# An antibody Fv interface with a bacterial DUF488 family protein

The starting design is an antibody Fv modelled against a bacterial DUF488 family protein, with loops from both variable domains resting on the target.

Target sequence: MTDIRIKRIYEDAAESDGYRALVDRLWPRGISKDRAQLDEWAKDLSPSDEMRKEFGHDEDAWPHFQKAYRQHLTAKACQERMRELLEAAGDGALTLLFAAKNEERNNAIVLKDALEDMKSP

Starting design: VH: QVQLQESGPGLVKPSQTLSLTCSFSGFSASSSTFEVGWIRQPSGKGLEWLAHISGRRFRHYNPSLKSRLTISKDTSKNQVSLKITSVTAADTAVYFCAHDENPSAGFDYWGQGTLVTVSS VL: DIQMTQSTSSLSASVGDRVTITCRASQSIDKFLNWYQQKPGKAVKLLIYYASSLLSGVPSRFSGSGSGTDYTLTISSLQQEDFATYFCQQDLSTSKTFGQGTKLEIK

The two are predicted to dock like this:
Amino acid sequence: MTDIRIKRIYEDAAESDGYRALVDRLWPRGISKDRAQLDEWAKDLSPSDEMRKEFGHDEDAWPHFQKAYRQHLTAKACQERMRELLEAAGDGALTLLFAAKNEERNNAIVLKDALEDMKSP
Amino acid sequence: QVQLQESGPGLVKPSQTLSLTCSFSGFSASSSTFEVGWIRQPSGKGLEWLAHISGRRFRHYNPSLKSRLTISKDTSKNQVSLKITSVTAADTAVYFCAHDENPSAGFDYWGQGTLVTVSS
Amino acid sequence: DIQMTQSTSSLSASVGDRVTITCRASQSIDKFLNWYQQKPGKAVKLLIYYASSLLSGVPSRFSGSGSGTDYTLTISSLQQEDFATYFCQQDLSTSKTFGQGTKLEIK
Repeated sequence: MTDIRIKRIYEDAAESDGYRALVDRLWPRGISKDRAQLDEWAKDLSPSDEMRKEFGHDEDAWPHFQKAYRQHLTAKACQERMRELLEAAGDGALTLLFAAKNEERNNAIVLKDALEDMKSP
Repeated sequence: QVQLQESGPGLVKPSQTLSLTCSFSGFSASSSTFEVGWIRQPSGKGLEWLAHISGRRFRHYNPSLKSRLTISKDTSKNQVSLKITSVTAADTAVYFCAHDENPSAGFDYWGQGTLVTVSS
Repeated sequence: DIQMTQSTSSLSASVGDRVTITCRASQSIDKFLNWYQQKPGKAVKLLIYYASSLLSGVPSRFSGSGSGTDYTLTISSLQQEDFATYFCQQDLSTSKTFGQGTKLEIK
């Protein structure tokens, strides 16, 4: 069963991260491809530019962002990509990478919850 | 300098397996920034992306061709290979390999291409 | 799958002309759109990535614009070396789909 984690991309890569997927729509400032050590940049699983702008990391916008982004992830193409991420990680770790400073209210948390739901029948 | 060069059989008979090799320099197959893709172009037609290999183990395939494609790399030789099984005349094309050097860019370095003809 | 459409297969133009080439995606691609130039017997060249960013060494007469589903490549004053085929490509999904191409010919 896949161990799904989140981690800021600015933290050092570790072998224990397993499959490393960036889930931001924009490339993080100041991060080279070499430092990122990504297995995948999953742009298609990240929130749209519109959702990101509407959220703006505003705590009052968080419930609406969660709902909008969860709805986006129900699309057939997103569901297929999410299954591919779980398959790529296998029984190891899947680490969802993000740039946001707020580690409790961000896109990676929402995607993690959706992936955890996908693991359960 | 980043350089890529394709090599292939030139002529392949229908139903056989087409094998292509991309040899490159200026970046390493063992690098965490490693990214190489295969694109083909039938005569007088557009570009068709086939497959992409990147990072430590990430492989992507064109969904319409996925059952026939295998992409692999040989780190020691600095090479990427593509196999296409059960070829037909529709697989006749110029085959390119290409590299994505920059994180937000597309394929910024391409080989010159190699013609493969599928004919009886 | 995200389909990319270049509705114009060829254009004729003269040196000095302003030319616009269009590309439409079947769904929003959030500016993950690249433009390539292909000349016979030459390697394919990336010109523009992320809809509007010029690759280093590309002449400033090339520009890209667009958002959502609709994108354009503009050449502000054509030069002799600009006669080629131009392809758009989406880079949002892993399928990296190309448009059909637009051939720019000497009038």

Residues are numbered sequentially along each chain, not by an antibody convention. Every gain, loss and unchanged result described here, like every structure, is a computational estimate rather than a measurement.

Heavy-chain Thr33, Glu35, Asp100 and Pro103 gather around target Lys33. Heavy-chain Arg56 and Arg57 form salt bridges with target Asp39, and the adjacent Phe58 lies against target Asp39 and Glu40. Light-chain Asp30 pairs with target Arg25 and light-chain Asp91 with target Lys43, while light-chain Phe32 and Leu92 rest against both of these basic residues.

## The Lys33 site and the CDR-L3 edge

The first mutant carries heavy-chain p.Glu35Asp, in CDR-H1, and is predicted to bind more tightly than the starting design. Both acids form a salt bridge with target Lys33, so the kind of contact is unchanged. Aspartate is shorter by a methylene group and may hold its charge against the lysine with less conformational freedom to lose. This mutant becomes the current lead.

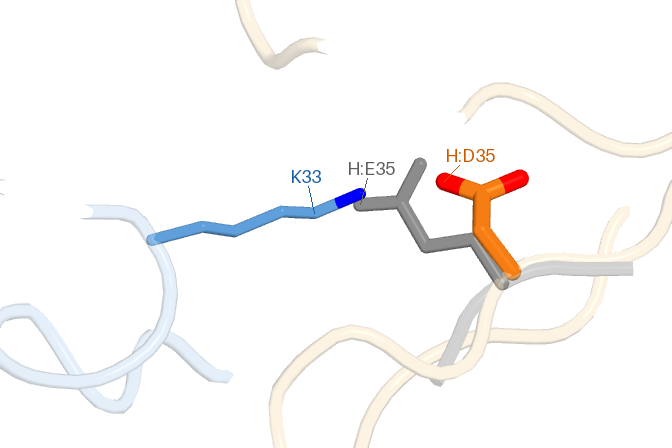
Heavy-chain p.Glu35Asp beside target Lys33, with the old side chain in gray, the new one in orange and the target in blue. Only one of the repeated predictions is pictured each time, with dashes for its possible hydrogen bonds; the text counts only contacts that most of the models share.

With light-chain p.Ser93Asn, in CDR-L3, predicted binding is weaker. Serine only grazes target Asp44, whereas asparagine lies against it, and light-chain Leu92 gains contact with the same residue. The added contacts do not explain the loss, and serine is retained.

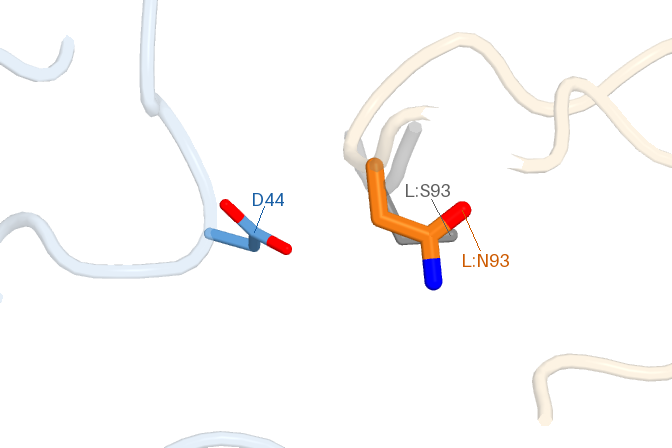
Light-chain p.Ser93Asn beside target Asp44.

Combining heavy-chain p.Thr33Tyr with heavy-chain p.Asp35Glu makes predicted binding much weaker. In the current lead, heavy-chain Thr33 sits against target Lys33 and Asp34, and heavy-chain Asp35 pairs with the lysine. The mutant cannot be placed reliably on the target. Restoring glutamate undoes the earlier gain, but the size of the loss suggests that the bulky tyrosine also fits poorly. Neither replacement is kept.

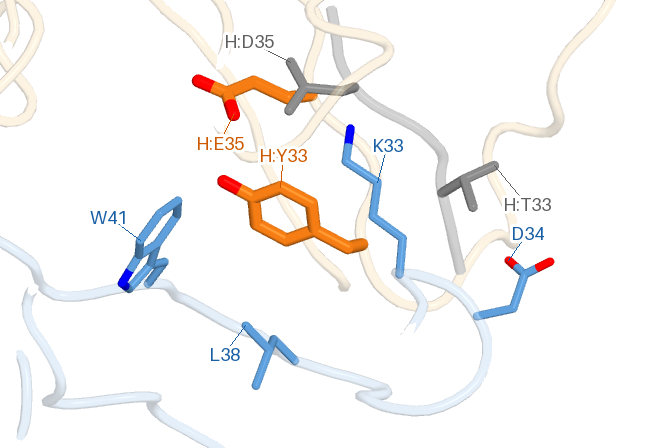
Heavy-chain p.Thr33Tyr and p.Asp35Glu with target Lys33, Asp34, Leu38 and Trp41.

The CDR-L3 mutant light-chain p.Thr94Tyr is predicted to bind more weakly than the current lead. Threonine makes marginal contact with target Asp44 and Arg81, while tyrosine settles against Arg81. Aromatic rings often pair well with arginine, so the contact itself offers no explanation, although the loop may accommodate the large ring poorly. The replacement is dropped.

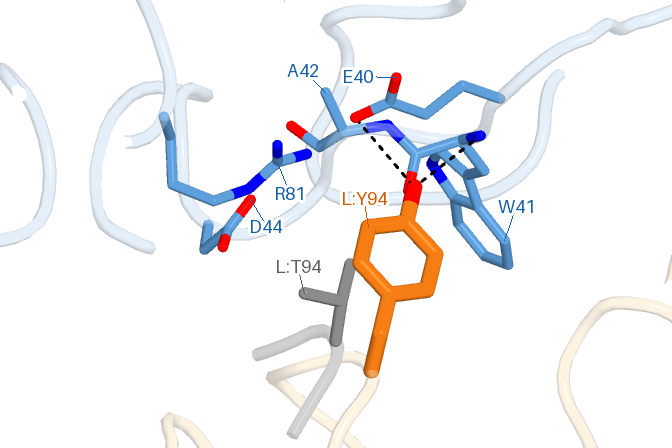
Light-chain p.Thr94Tyr among target Glu40, Trp41, Ala42, Asp44 and Arg81.

## Charge pairs at target Arg25 and Asp39

Light-chain p.Asp30Lys, in CDR-L1, gives far weaker predicted binding. The aspartate forms a salt bridge with target Arg25 and a hydrogen bond to the backbone of target Asp49, despite lying near that residue's negative charge. No dependable arrangement emerges for the mutant. Lysine presumably turns the attraction to Arg25 into repulsion, outweighing any benefit near Asp49, and the current lead keeps its aspartate.

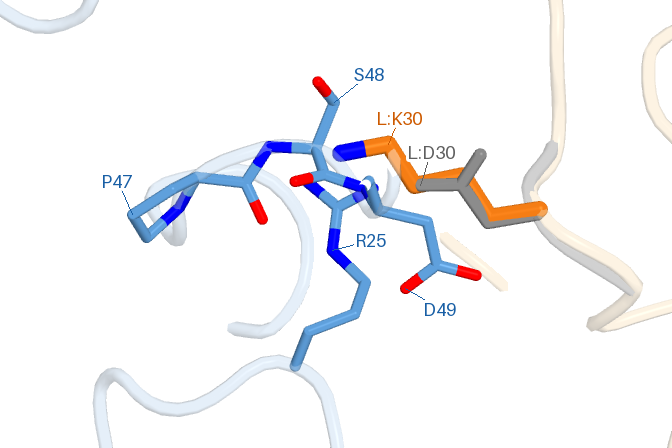
Light-chain p.Asp30Lys, laid onto the current lead's pose, with target Arg25, Pro47, Ser48 and Asp49.

In CDR-H2, the heavy-chain p.Arg57Tyr mutant is predicted to bind much more weakly. Arginine pairs with target Asp39, donates a hydrogen bond to the backbone of target Gly18 and leans on target Tyr19. The mutant's placement is too uncertain to assign contacts, but a neutral ring probably cannot replace arginine's combination of charge, reach and hydrogen bonding. Arginine stays.

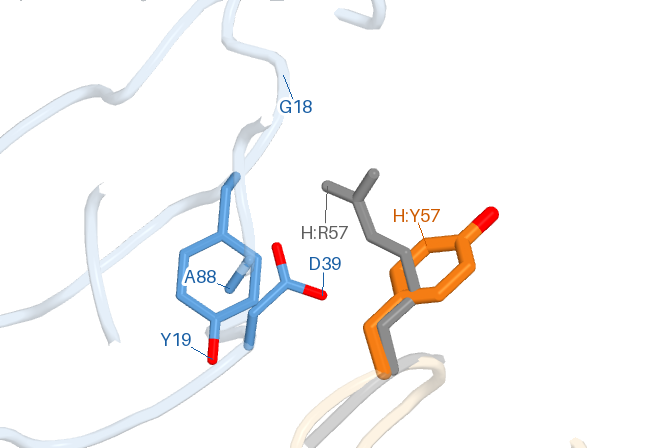
Heavy-chain p.Arg57Tyr, superimposed on the current lead's pose, with target Gly18, Tyr19, Asp39 and Ala88.

## Packing around target Glu40, Asp34 and Arg81

Heavy-chain p.Phe58Tyr, in CDR-H2, leaves predicted binding about the same. Either ring rests against target Glu40, and the added hydroxyl finds no hydrogen-bonding partner on the target. The shared ring appears to supply the useful contact, and phenylalanine remains in the current lead.

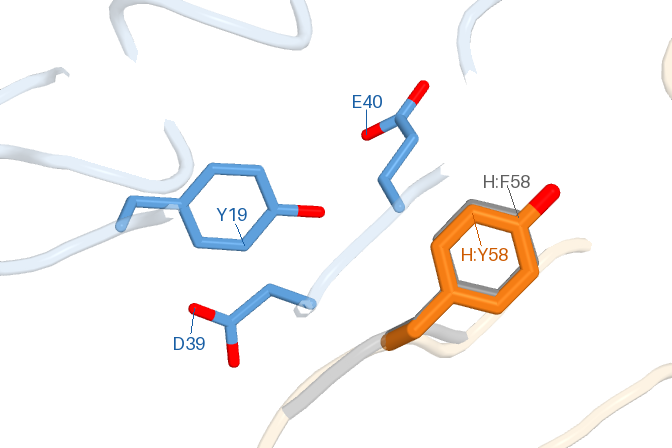
Heavy-chain p.Phe58Tyr with target Tyr19, Asp39 and Glu40.

The heavy-chain p.Thr33Val mutant is predicted to bind about as tightly as the current lead. Valine has nearly the shape of threonine, with a methyl group in place of the hydroxyl, and it touches target Lys33 and Asp34 as threonine does. The hydroxyl therefore seems to contribute little at this CDR-H1 position. The replacement is not carried forward.

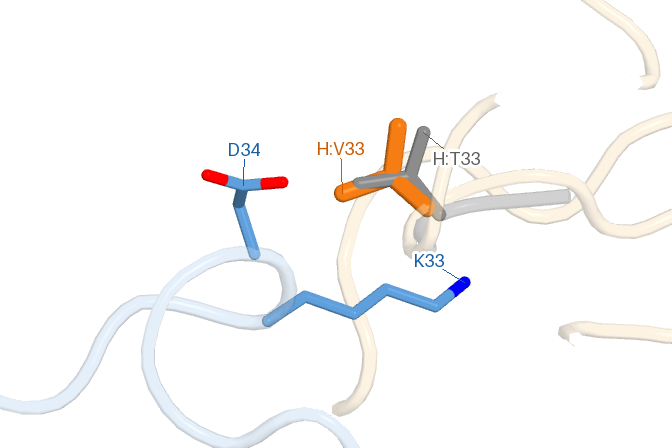
Heavy-chain p.Thr33Val beside target Lys33 and Asp34.

With light-chain p.Thr94Pro, predicted binding is stronger. Threonine's glancing contacts with target Asp44 and Arg81 give way to firmer packing against Arg81. Tyrosine reaches the same arginine with the opposite outcome, so that contact alone cannot account for the gain. Proline is compact and restricts the backbone, which may steady CDR-L3 in a suitable shape. This mutant becomes the current lead.

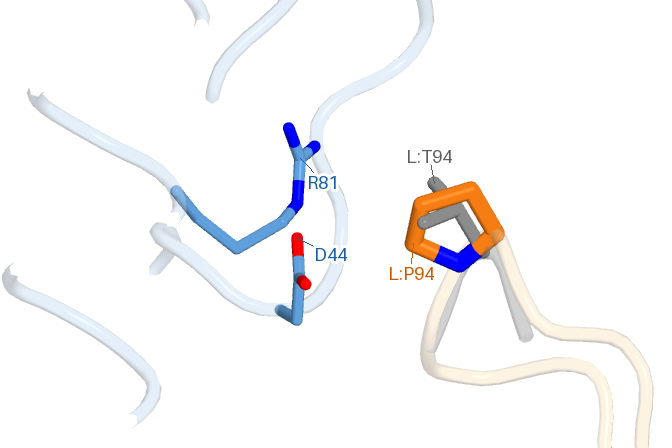
Light-chain p.Thr94Pro with target Asp44 and Arg81.

Heavy-chain p.Phe58Tyr, now made alongside light-chain Pro94, again has no appreciable effect on predicted binding. The ring still lies against target Glu40. Elsewhere, heavy-chain Ser32 gains a hydrogen bond to the backbone of target Asp34, without evident benefit, and the current lead is unchanged.

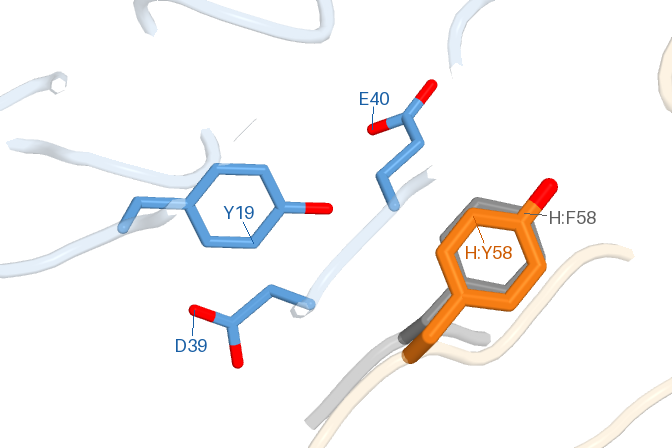
Heavy-chain p.Phe58Tyr near target Tyr19, Asp39 and Glu40.

## Contacts at target Lys33, Asp34 and Lys43

A mutant pairing heavy-chain p.Asp100Asn, in CDR-H3, with light-chain p.Phe32Asn, in CDR-L1, is predicted to bind more tightly. Heavy-chain Asn100 keeps the backbone hydrogen bond to target Lys33 and adds a bond through its side chain. Light-chain Asn32 exchanges the ring's packing against target Arg25 and Lys43 for a hydrogen bond to Lys43. Amide oxygens are good acceptors for lysine, which could help at either site, but neither replacement is tested alone. Both enter the current lead.

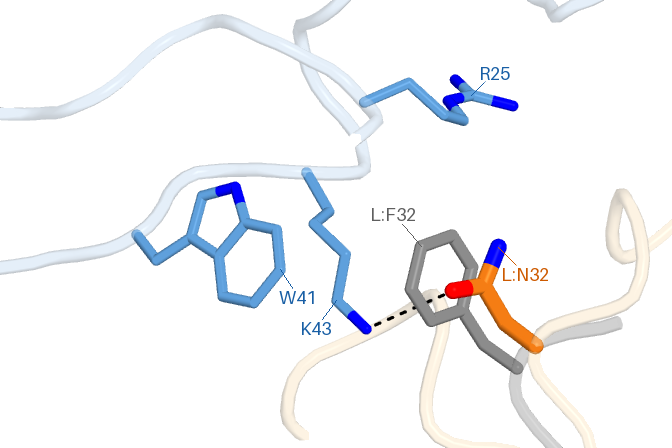
Light-chain p.Phe32Asn with target Arg25, Trp41 and Lys43.

Heavy-chain p.Thr33Gly makes predicted binding stronger. Where threonine lies against target Lys33 and Asp34, glycine forms hydrogen bonds to them through its backbone. Heavy-chain Ser31 gains a hydrogen bond to target Asp34 as heavy-chain Ser32 loses one, and light-chain Asp30 comes into contact with target Ser48. Removing the side chain may let the CDR-H1 backbone approach more closely, an interpretation consistent with the neutral valine and the unfavorable tyrosine-containing mutant. Glycine is carried forward.

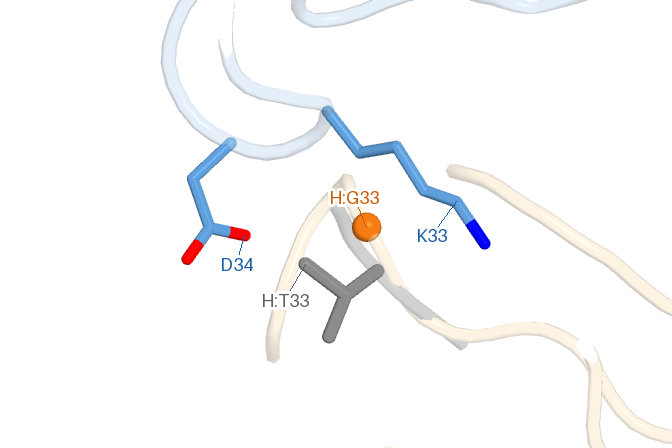
Heavy-chain p.Thr33Gly beside target Lys33 and Asp34.

Predicted binding is essentially unchanged by light-chain p.Asp91Tyr, in CDR-L3. The salt bridge with target Lys43 disappears, but the backbone hydrogen bond to that lysine persists. The charge thus appears dispensable here, perhaps because the backbone supplies the more important interaction. The current lead keeps aspartate.

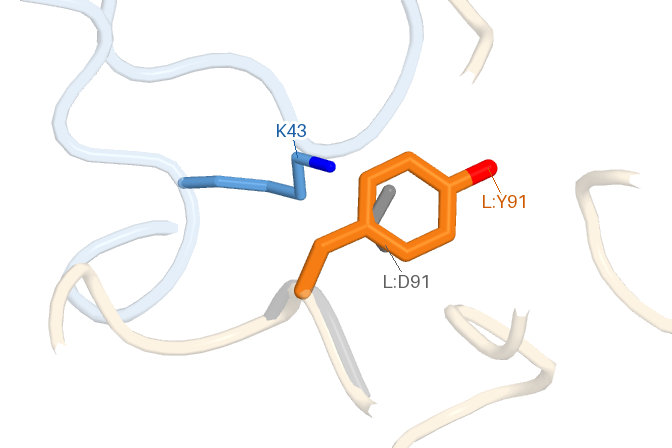
Light-chain p.Asp91Tyr beside target Lys43.

## Side chains of CDR-L3 and CDR-H2

The light-chain p.Leu92Asp mutant is predicted to bind more weakly. Leucine spans target Arg25, Lys43 and Asp44, whereas aspartate gives up that packing for a salt bridge with Arg25. Light-chain Asn32 also settles against target Lys43, and light-chain Asp30 no longer has the charge of target Asp49 close by. These apparent gains seem insufficient to replace leucine, which may suit the long hydrocarbon stems of arginine and lysine. Leucine is retained.

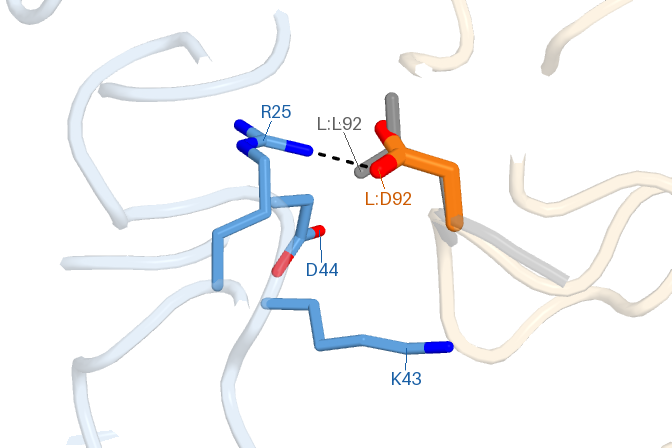
Light-chain p.Leu92Asp with target Arg25, Lys43 and Asp44.

With heavy-chain p.Phe58Met, predicted binding is weaker. Methionine touches target Asp39 as well as Glu40, the residue that phenylalanine covers, so the loss does not reflect a missing partner. Since tyrosine is tolerated, a flat, rigid ring probably suits this surface better than a flexible chain. The replacement is set aside.

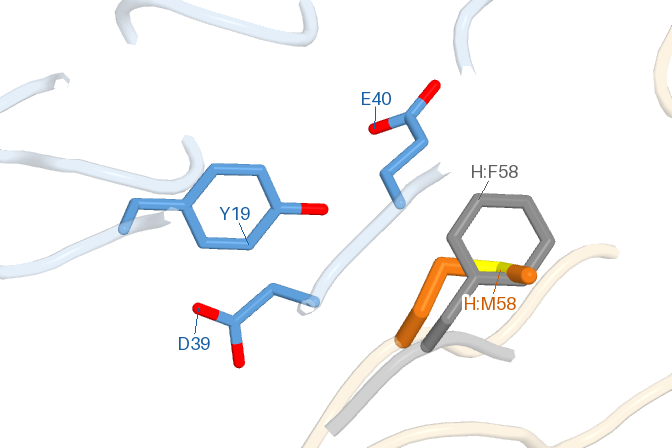
Heavy-chain p.Phe58Met with target Tyr19, Asp39 and Glu40.

Together, light-chain p.Asp91Gln and p.Leu92Arg give much weaker predicted binding. Light-chain Gln91 scarcely reaches target Lys43, losing both the salt bridge and the backbone hydrogen bond. Light-chain Arg92 keeps leucine's packing against target Asp44 but not against Arg25 or Lys43, and forms hydrogen bonds with target Ser46 and the target backbone at Lys43, Asp44 and Ser46. Elsewhere, light-chain Tyr50 gains a hydrogen bond to target Arg25, and heavy-chain Asn100 loses its side-chain bond to target Lys33. A more positive loop may sit poorly on this basic patch, but the loss cannot be assigned to either replacement. Neither is kept.

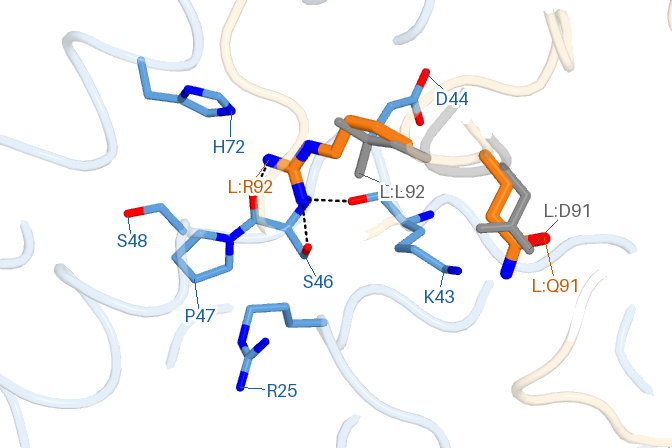
Light-chain p.Asp91Gln and p.Leu92Arg with target residues including Arg25, Lys43, Asp44 and Ser46.

## The interface as a whole

The best design overall carries heavy-chain p.Thr33Gly, p.Glu35Asp and p.Asp100Asn with light-chain p.Phe32Asn and p.Thr94Pro. It is predicted to bind far more tightly than the starting design, and its interface is modelled with confidence.

Final design: VH: QVQLQESGPGLVKPSQTLSLTCSFSGFSASSSGFDVGWIRQPSGKGLEWLAHISGRRFRHYNPSLKSRLTISKDTSKNQVSLKITSVTAADTAVYFCAHNENPSAGFDYWGQGTLVTVSS VL: DIQMTQSTSSLSASVGDRVTITCRASQSIDKNLNWYQQKPGKAVKLLIYYASSLLSGVPSRFSGSGSGTDYTLTISSLQQEDFATYFCQQDLSPSKTFGQGTKLEIK

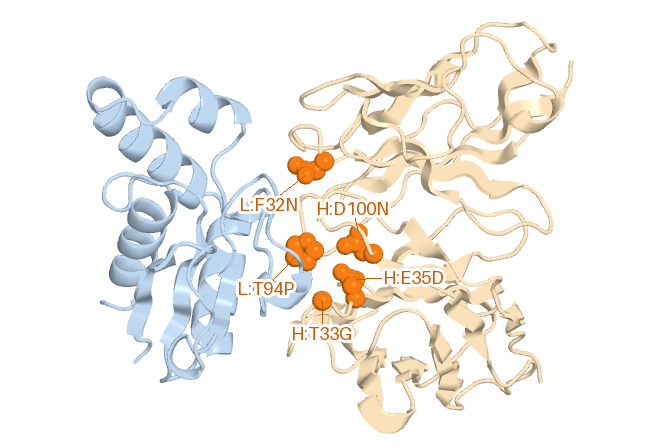
The whole final complex, with the target in pale blue, the binder in pale orange and the side chains that differ from the start as orange spheres.

Around target Lys33 and Asp34, the predictions favor small residues that allow close polar contact: glycine at heavy-chain position 33 and aspartate at heavy-chain position 35. Asparagines at heavy-chain position 100 and light-chain position 32, favored as a pair, supply hydrogen bonds to target Lys33 and Lys43, respectively. Complementary charge appears especially important at light-chain Asp30, facing target Arg25, and at heavy-chain Arg57, which shares target Asp39 with heavy-chain Arg56.

For packing, the predictions favor an aromatic ring at heavy-chain position 58, leucine at light-chain position 92 and proline at light-chain position 94, with serine preferred to asparagine at light-chain position 93. Light-chain position 91 accepts aspartate or tyrosine, both of which preserve the backbone hydrogen bond to target Lys43.

The predictions argue against reversing the charge of light-chain Asp30, removing that of heavy-chain Arg57, trading light-chain Leu92 for a charged residue, and placing a bulky ring at light-chain position 94 or, probably, heavy-chain position 33. An added contact or salt bridge does not by itself make predicted binding stronger, particularly when it displaces packing that already fits.